# A nanobody against Nosema thioredoxin

The target is a thioredoxin from Nosema, a member of a family of small redox proteins. The sequence used here may represent one domain of it.

Target sequence: MPLTVYKYAKKEQVEEKIKSLQTGAVIVFGIRPCGPCTVLESFINSWRPEISINLFELKAPEFEDMEDYRKKFDLKLFPTVSIVDKNMKIVETQIIPGGNKNVFINLVMKHKSLFE

Starting nanobody: QVQLVESGGGSVQAGGSLRLSCAASGYTISDLVIGWFRQAPGKEREGVAALSARDDYTYYADSVKGRFTVSLDNAKNTVYLQMNSLKPEDTALYYCAAIDYDYSAGYYPDGYAYWGQGTQVTVSA

The site spans target residues I31 to P36, which include the first cysteine of the CGPC motif. Around this stretch lie a helix bearing M66 and R70, a loop containing K76, L77 and F78, and the segment from I95 to G98. The nanobody approaches with its CDR2 and CDR3 loops. Numbering is sequential along each chain and follows no antibody scheme.

All structures and binding outcomes here come from computation, not measurement. Each candidate carries mutations in the nanobody and is compared with the baseline, the best design up to that point.

## CDR3 across the site

The first candidate carries D102Q in CDR3, and predicted affinity is essentially unchanged. Both residues lie against target G98 and share a backbone hydrogen bond with it, a bond that needs no particular side chain. Elsewhere, binder A50 loses contact with target P33, and binder Y101 with target G35 and P36. The starting design remains the baseline.

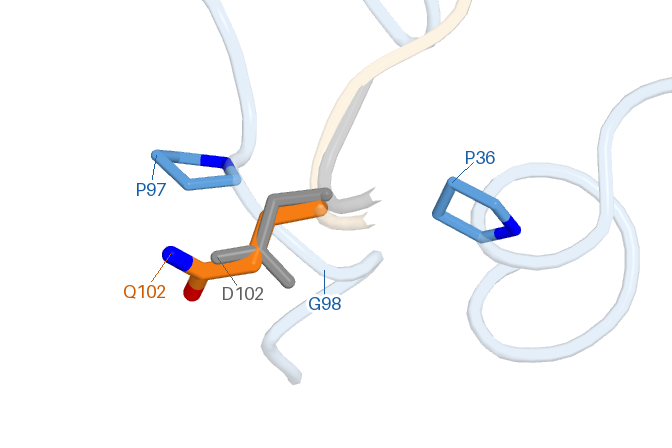
D102Q near target P36, P97 and G98, with the old side chain in gray, the new one in orange and target residues in blue. The close-ups each come from a single predicted structure, whose polar contacts are dashed; the text counts only contacts that most of the models share.

With Y107W, further along CDR3, predicted affinity decreases. The tyrosine rests against target I31, whereas the larger tryptophan only grazes it, and binder Y57 loses contact with target G35. The indole apparently does not settle in this setting, and the mutation is dropped.

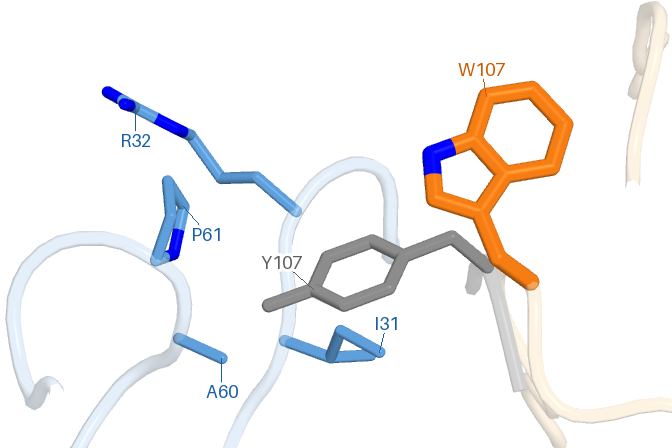
Y107W beside target I31, R32, A60 and P61.

Y103I gives a candidate that is far inferior by the score. The original CDR3 tyrosine lies across target L77, I95 and P97, and with isoleucine no reliable complex can be modelled. A short, branched side chain probably cannot cover this hydrophobic patch as a flat ring does. Tyrosine stays.

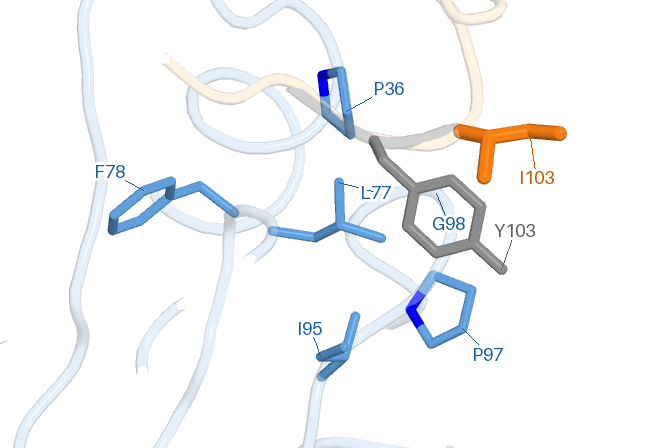
Y103I with target L77, F78, I95 and P97 nearby.

At the next position, S104G lowers predicted affinity. Serine touches target C34, hydrogen bonds to the backbone of target P33, and forms a backbone-to-backbone bond with target F78. Glycine keeps only the F78 bond. In CDR2, S52 and D55 gain contacts while Y57 loses one, but this evidently does not make up for the missing hydroxyl. Serine is retained.

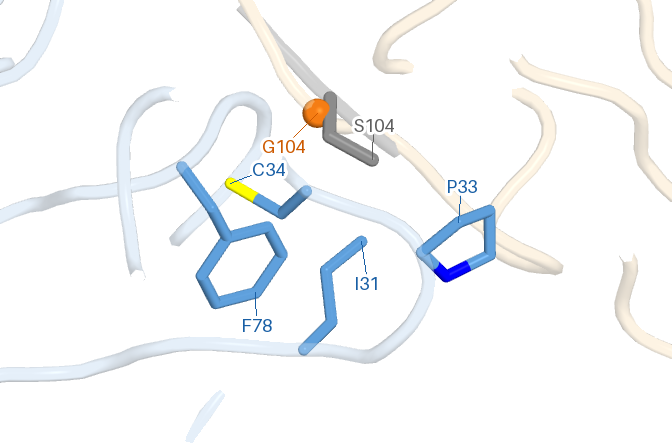
S104G among target I31, P33, C34 and F78.

## The P33 loop and the G98 edge

S52D, in CDR2, increases predicted affinity. Serine only brushes target P33 and G35, while aspartate sits against P33 and hydrogen bonds to the G35 backbone. Its neighbors engage as well: binder R54 meets target G35, and binder D55 touches target P33 and bonds to the C34 backbone. Binder Y57 and Y101 give up contacts around target G35 and P36.

Target G35 lies at the start of a helix, where exposed backbone NH groups suit a carboxylate, and this may explain the gain. The candidate becomes the baseline.

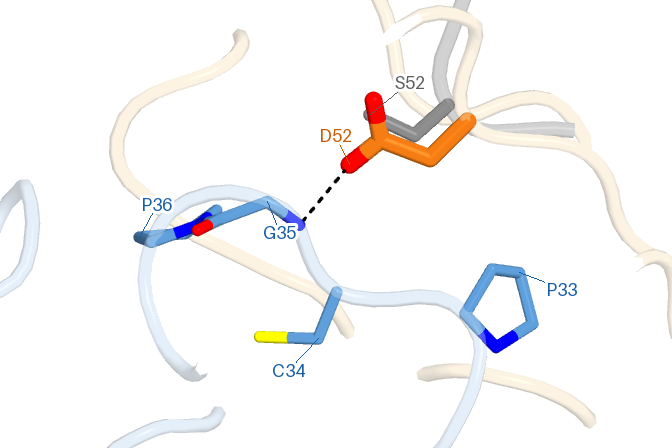
S52D next to target P33, C34, G35 and P36.

D102Q, made on this new baseline, is superior by the score. Aspartate contacts target P97 and G98, whereas glutamine keeps just the backbone bond to G98, so the contacts do not explain the improvement. Removing a negative charge may matter more now that S52D has added one. The mutation is adopted, showing that a change with no effect in one background can help in another.

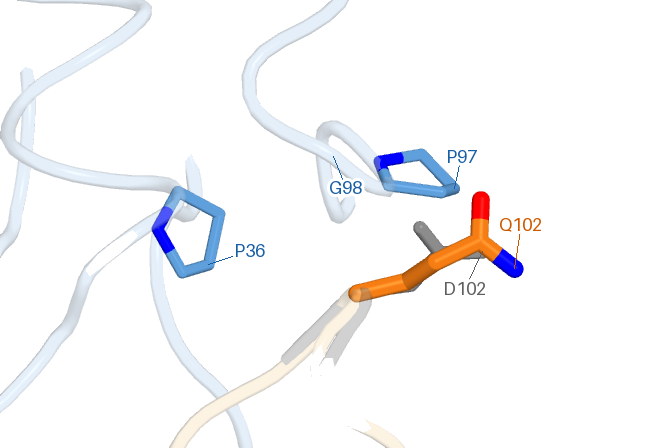
D102Q alongside target P36, P97 and G98.

A50I, at the base of CDR2, sharply decreases predicted affinity. Either side chain touches target P33, but with isoleucine, binder D52 loses its P33 contact and its bond to target G35, and binder D55 also leaves P33. Binder Y57 and Y108 gain contacts with target P33 and F78, respectively. The extra bulk seems to push the proline away from the aspartates, and alanine stays.

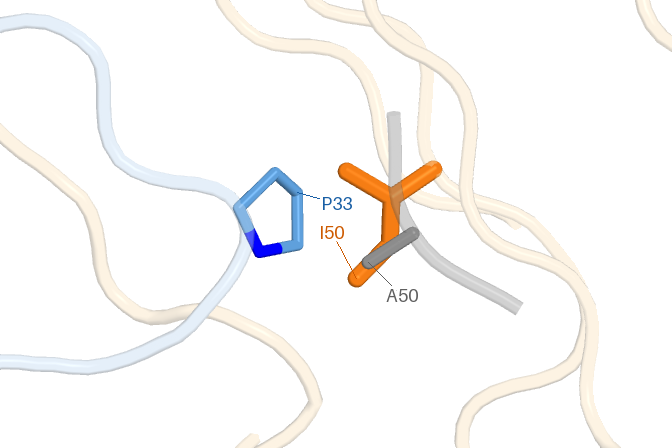
A50I facing target P33.

The neighboring mutation L51F makes little difference to predicted affinity. Leucine and phenylalanine both make only glancing contact with target P33, so the ring adds no useful surface. Binder Y108 loses contact with target M66, and the baseline stands.

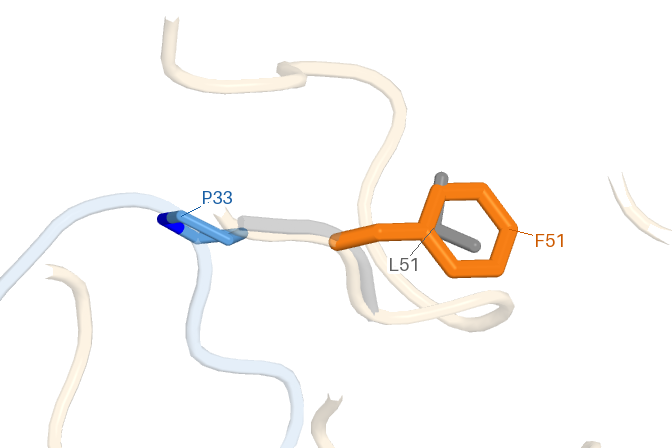
L51F near target P33.

## CDR3 between I31 and the L77 loop

With S104K, predicted affinity decreases steeply. The serine's contacts with target P33, C34 and F78 give way to a complex that cannot be placed with confidence. A long, charged lysine probably has no room here. Together with the glycine result, this suggests a position that needs a small hydrogen-bonding side chain, so serine remains.

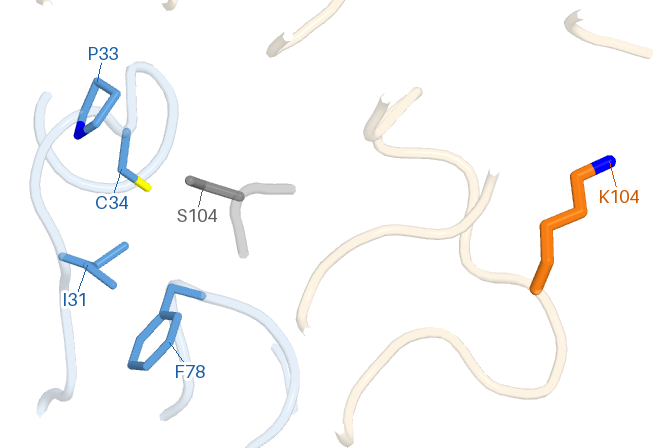
S104K laid onto the earlier design's pose, with target I31, P33, C34 and F78.

The CDR3 pair A105T and G111K is far inferior by the score. In the baseline, both small residues skim target K76 and L77, and the alanine also lies near target I31 and F78. The candidate has no dependable modelled arrangement. Crowding at either position, or repulsion between the new lysine and target K76, could be responsible, but the two effects cannot be separated. Neither mutation is kept.

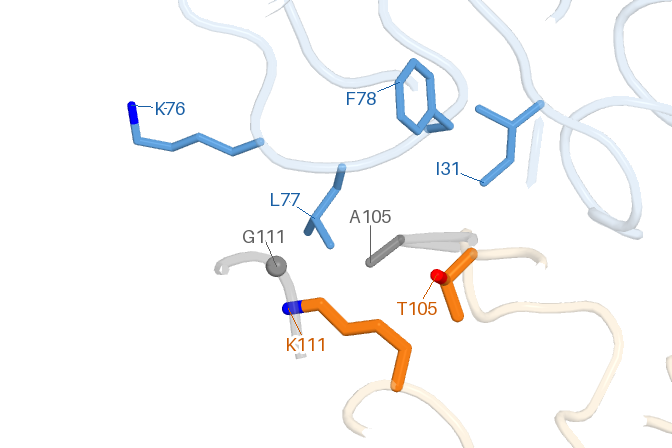
A105T and G111K near target I31, K76, L77 and F78.

Y101K and Y107W, also both in CDR3, together increase predicted affinity. Position 101 has only a faint contact with target P36, before and after. Tryptophan 107 now keeps the tyrosine's contact with target I31 and extends to target A60 and P61, while binder Y57 regains target P33.

Broader hydrophobic coverage is a plausible reason for the gain. However, Y107W alone was unfavorable in the starting design, so the lysine or the intervening mutations may be needed, and the credit belongs to the pair. Both enter the baseline.

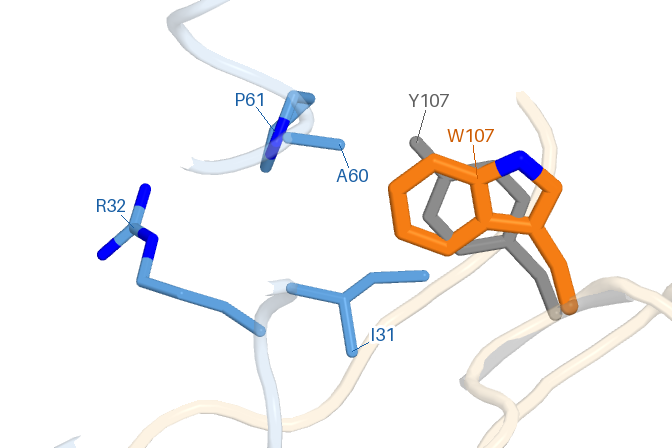
Y107W with target I31, R32, A60 and P61.

## The flanks of the site

Combining R54E in CDR2 with Y108F in CDR3 leaves predicted affinity about level. Glutamate largely withdraws from target G35, which arginine touched. Phenylalanine preserves the tyrosine's contacts with target I31, M66 and R70, suggesting that the ring matters more than its hydroxyl. The baseline is unchanged.

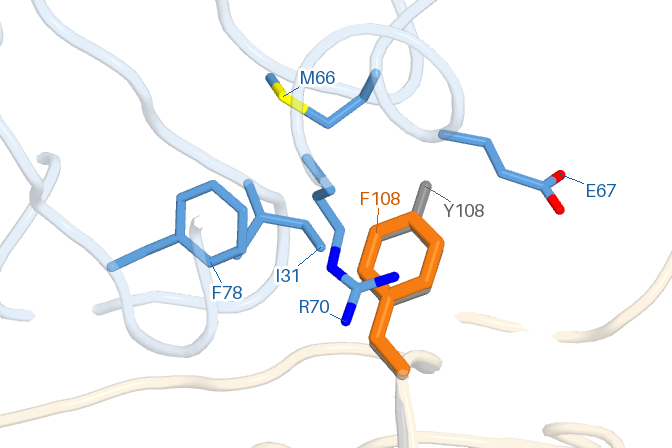
Y108F beside target I31, M66, R70 and F78.

For R54F with Y57K, both in CDR2, predicted affinity decreases greatly. Phenylalanine spreads beyond target G35 to P36, V39 and G98, but lysine fails to hold the tyrosine's contacts with target R32 and P33. Binder A50, D52 and D55 all come away from P33, although binder Y59 reaches it and Y108 reaches target F78. Either mutation could have shifted the loop, and both are discarded. New contacts at one residue can evidently come with costly losses at others.

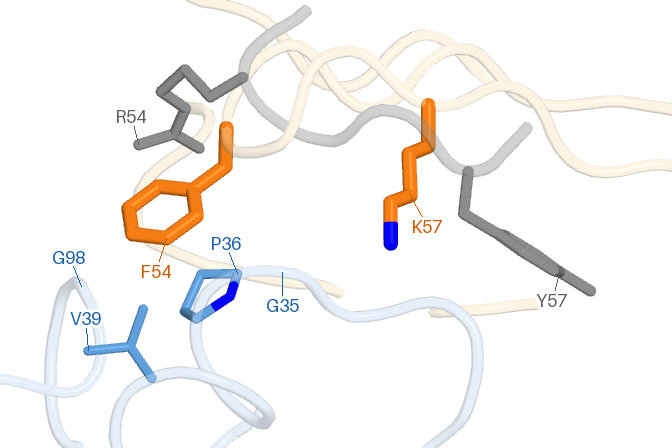
R54F and Y57K, with the old binder laid onto the new pose, near target G35, P36, V39 and G98.

I99L, near the start of CDR3, is comparable to the baseline by the score. Both isomers rest against target L77, which appears to accept either aliphatic shape. Isoleucine stays.

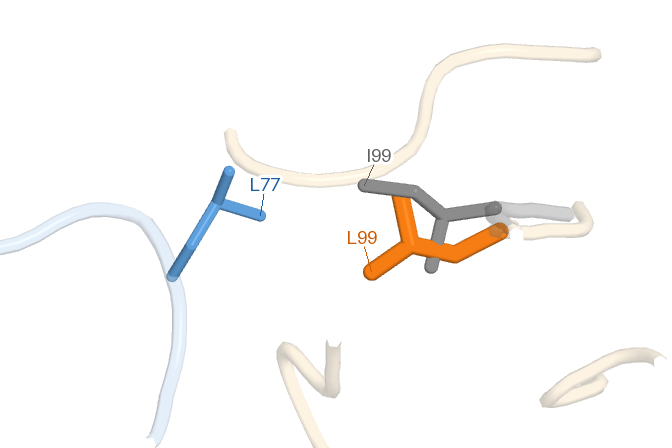
I99L next to target L77.

G111D, toward the other end of CDR3, decreases predicted affinity. Where glycine hardly meets the target, aspartate contacts target K76 and L77 and forms a salt bridge with target R70. Binder Y108 also gains target F78, but binder D110 loses its own bridge to R70. The ion pair has merely moved, perhaps at a cost in crowding or loop strain. Glycine is retained.

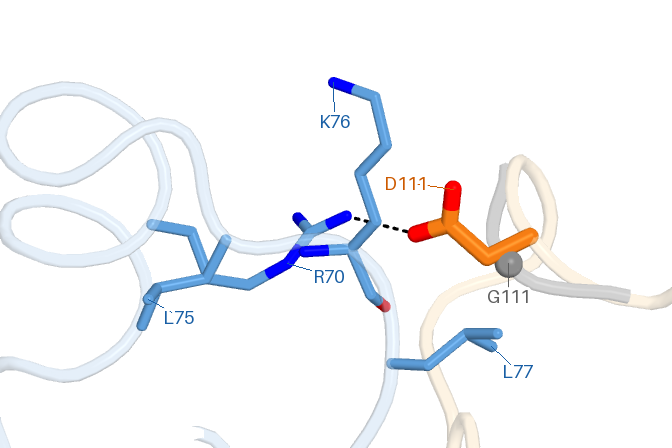
G111D among target R70, L75, K76 and L77.

## The tyrosines at L77 and R32

Y103F in CDR3 has no appreciable effect on predicted affinity. Phenylalanine covers target L77, I95 and P97 just as tyrosine does. Set beside the isoleucine result, this points to the aromatic ring as the important feature. The baseline keeps tyrosine.

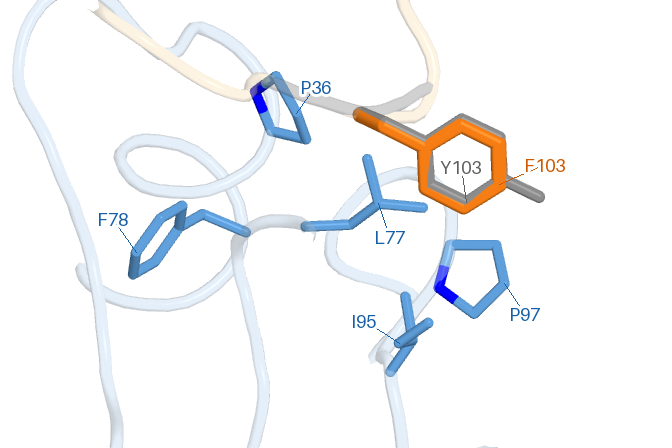
Y103F with target L77, F78, I95 and P97.

With Y57H in CDR2, predicted affinity holds roughly steady. The smaller ring stays against target R32 but no longer reaches P33, a loss that seems tolerable. The mutation is not adopted.

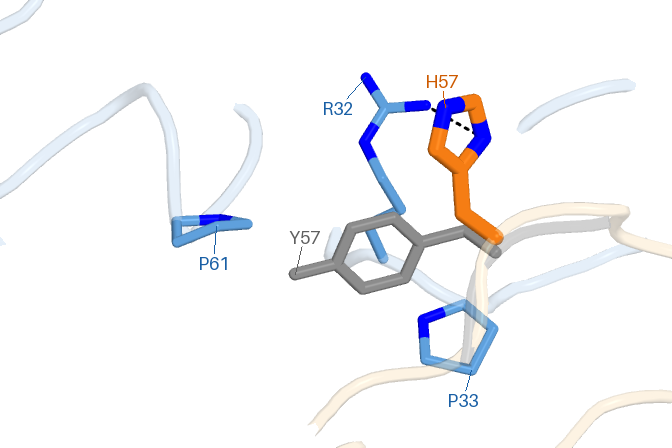
Y57H near target R32, P33 and P61.

The CDR2 pair R54T and Y57L is inferior by the score. Threonine loses the arginine's contact with target G35. Leucine keeps target P33 but loses R32, and binder D55 slips off P33. A ring lying against R32 may be valuable, though neither mutation is tested alone here. The baseline stands.

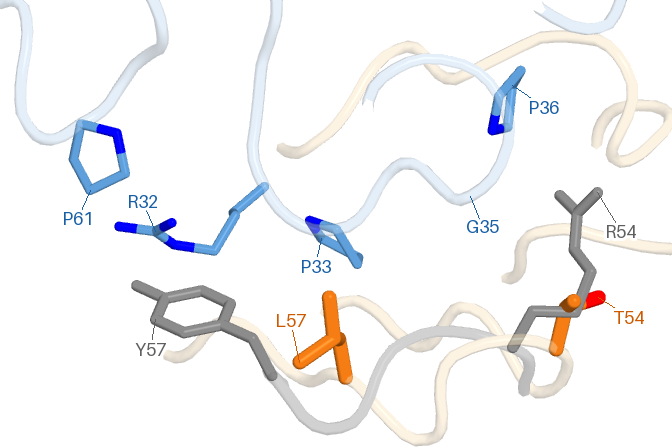
R54T and Y57L beside target R32, P33, G35 and P36.

## The resulting complex

The best design carries S52D, Y101K, D102Q and Y107W. Its predicted affinity is far higher than that of the starting nanobody, and its interface is modelled with confidence. In this model, binder Q102 contacts both target P97 and G98.

Final nanobody: QVQLVESGGGSVQAGGSLRLSCAASGYTISDLVIGWFRQAPGKEREGVAALDARDDYTYYADSVKGRFTVSLDNAKNTVYLQMNSLKPEDTALYYCAAIDKQYSAGWYPDGYAYWGQGTQVTVSA

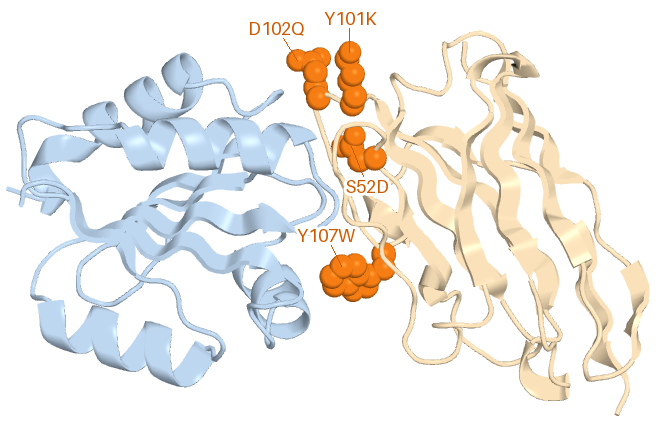
The final complex, with the target in pale blue, the binder in pale orange and side chains that differ from the start as orange spheres.

## What the target asks of a binder

In CDR2, the predictions favor a small residue at 50 against target P33, and aspartates at 52 and 55 bonding to the target backbone at G35 and C34. A ring at 57, either tyrosine or histidine, suits target R32.

In CDR3, they favor an aromatic ring at 103 over target L77, I95 and P97, and serine at 104 bonding to the target backbone at P33 and F78. Target L77 accepts isoleucine or leucine at 99. A ring at 108 covers target I31, M66 and R70, while D110 pairs with R70. Glutamine at 102 is favored once D52 is present, and tryptophan at 107 is supported only in the improved background together with K101.

The predictions disfavor bulk at 50, isoleucine in place of the ring at 103, glycine or lysine at 104, and an aspartate at 111 that competes with D110. They also weigh against enlarging 105 and 111 together, and against paired changes at 54 and 57 that remove the ring and loosen the hold on target P33.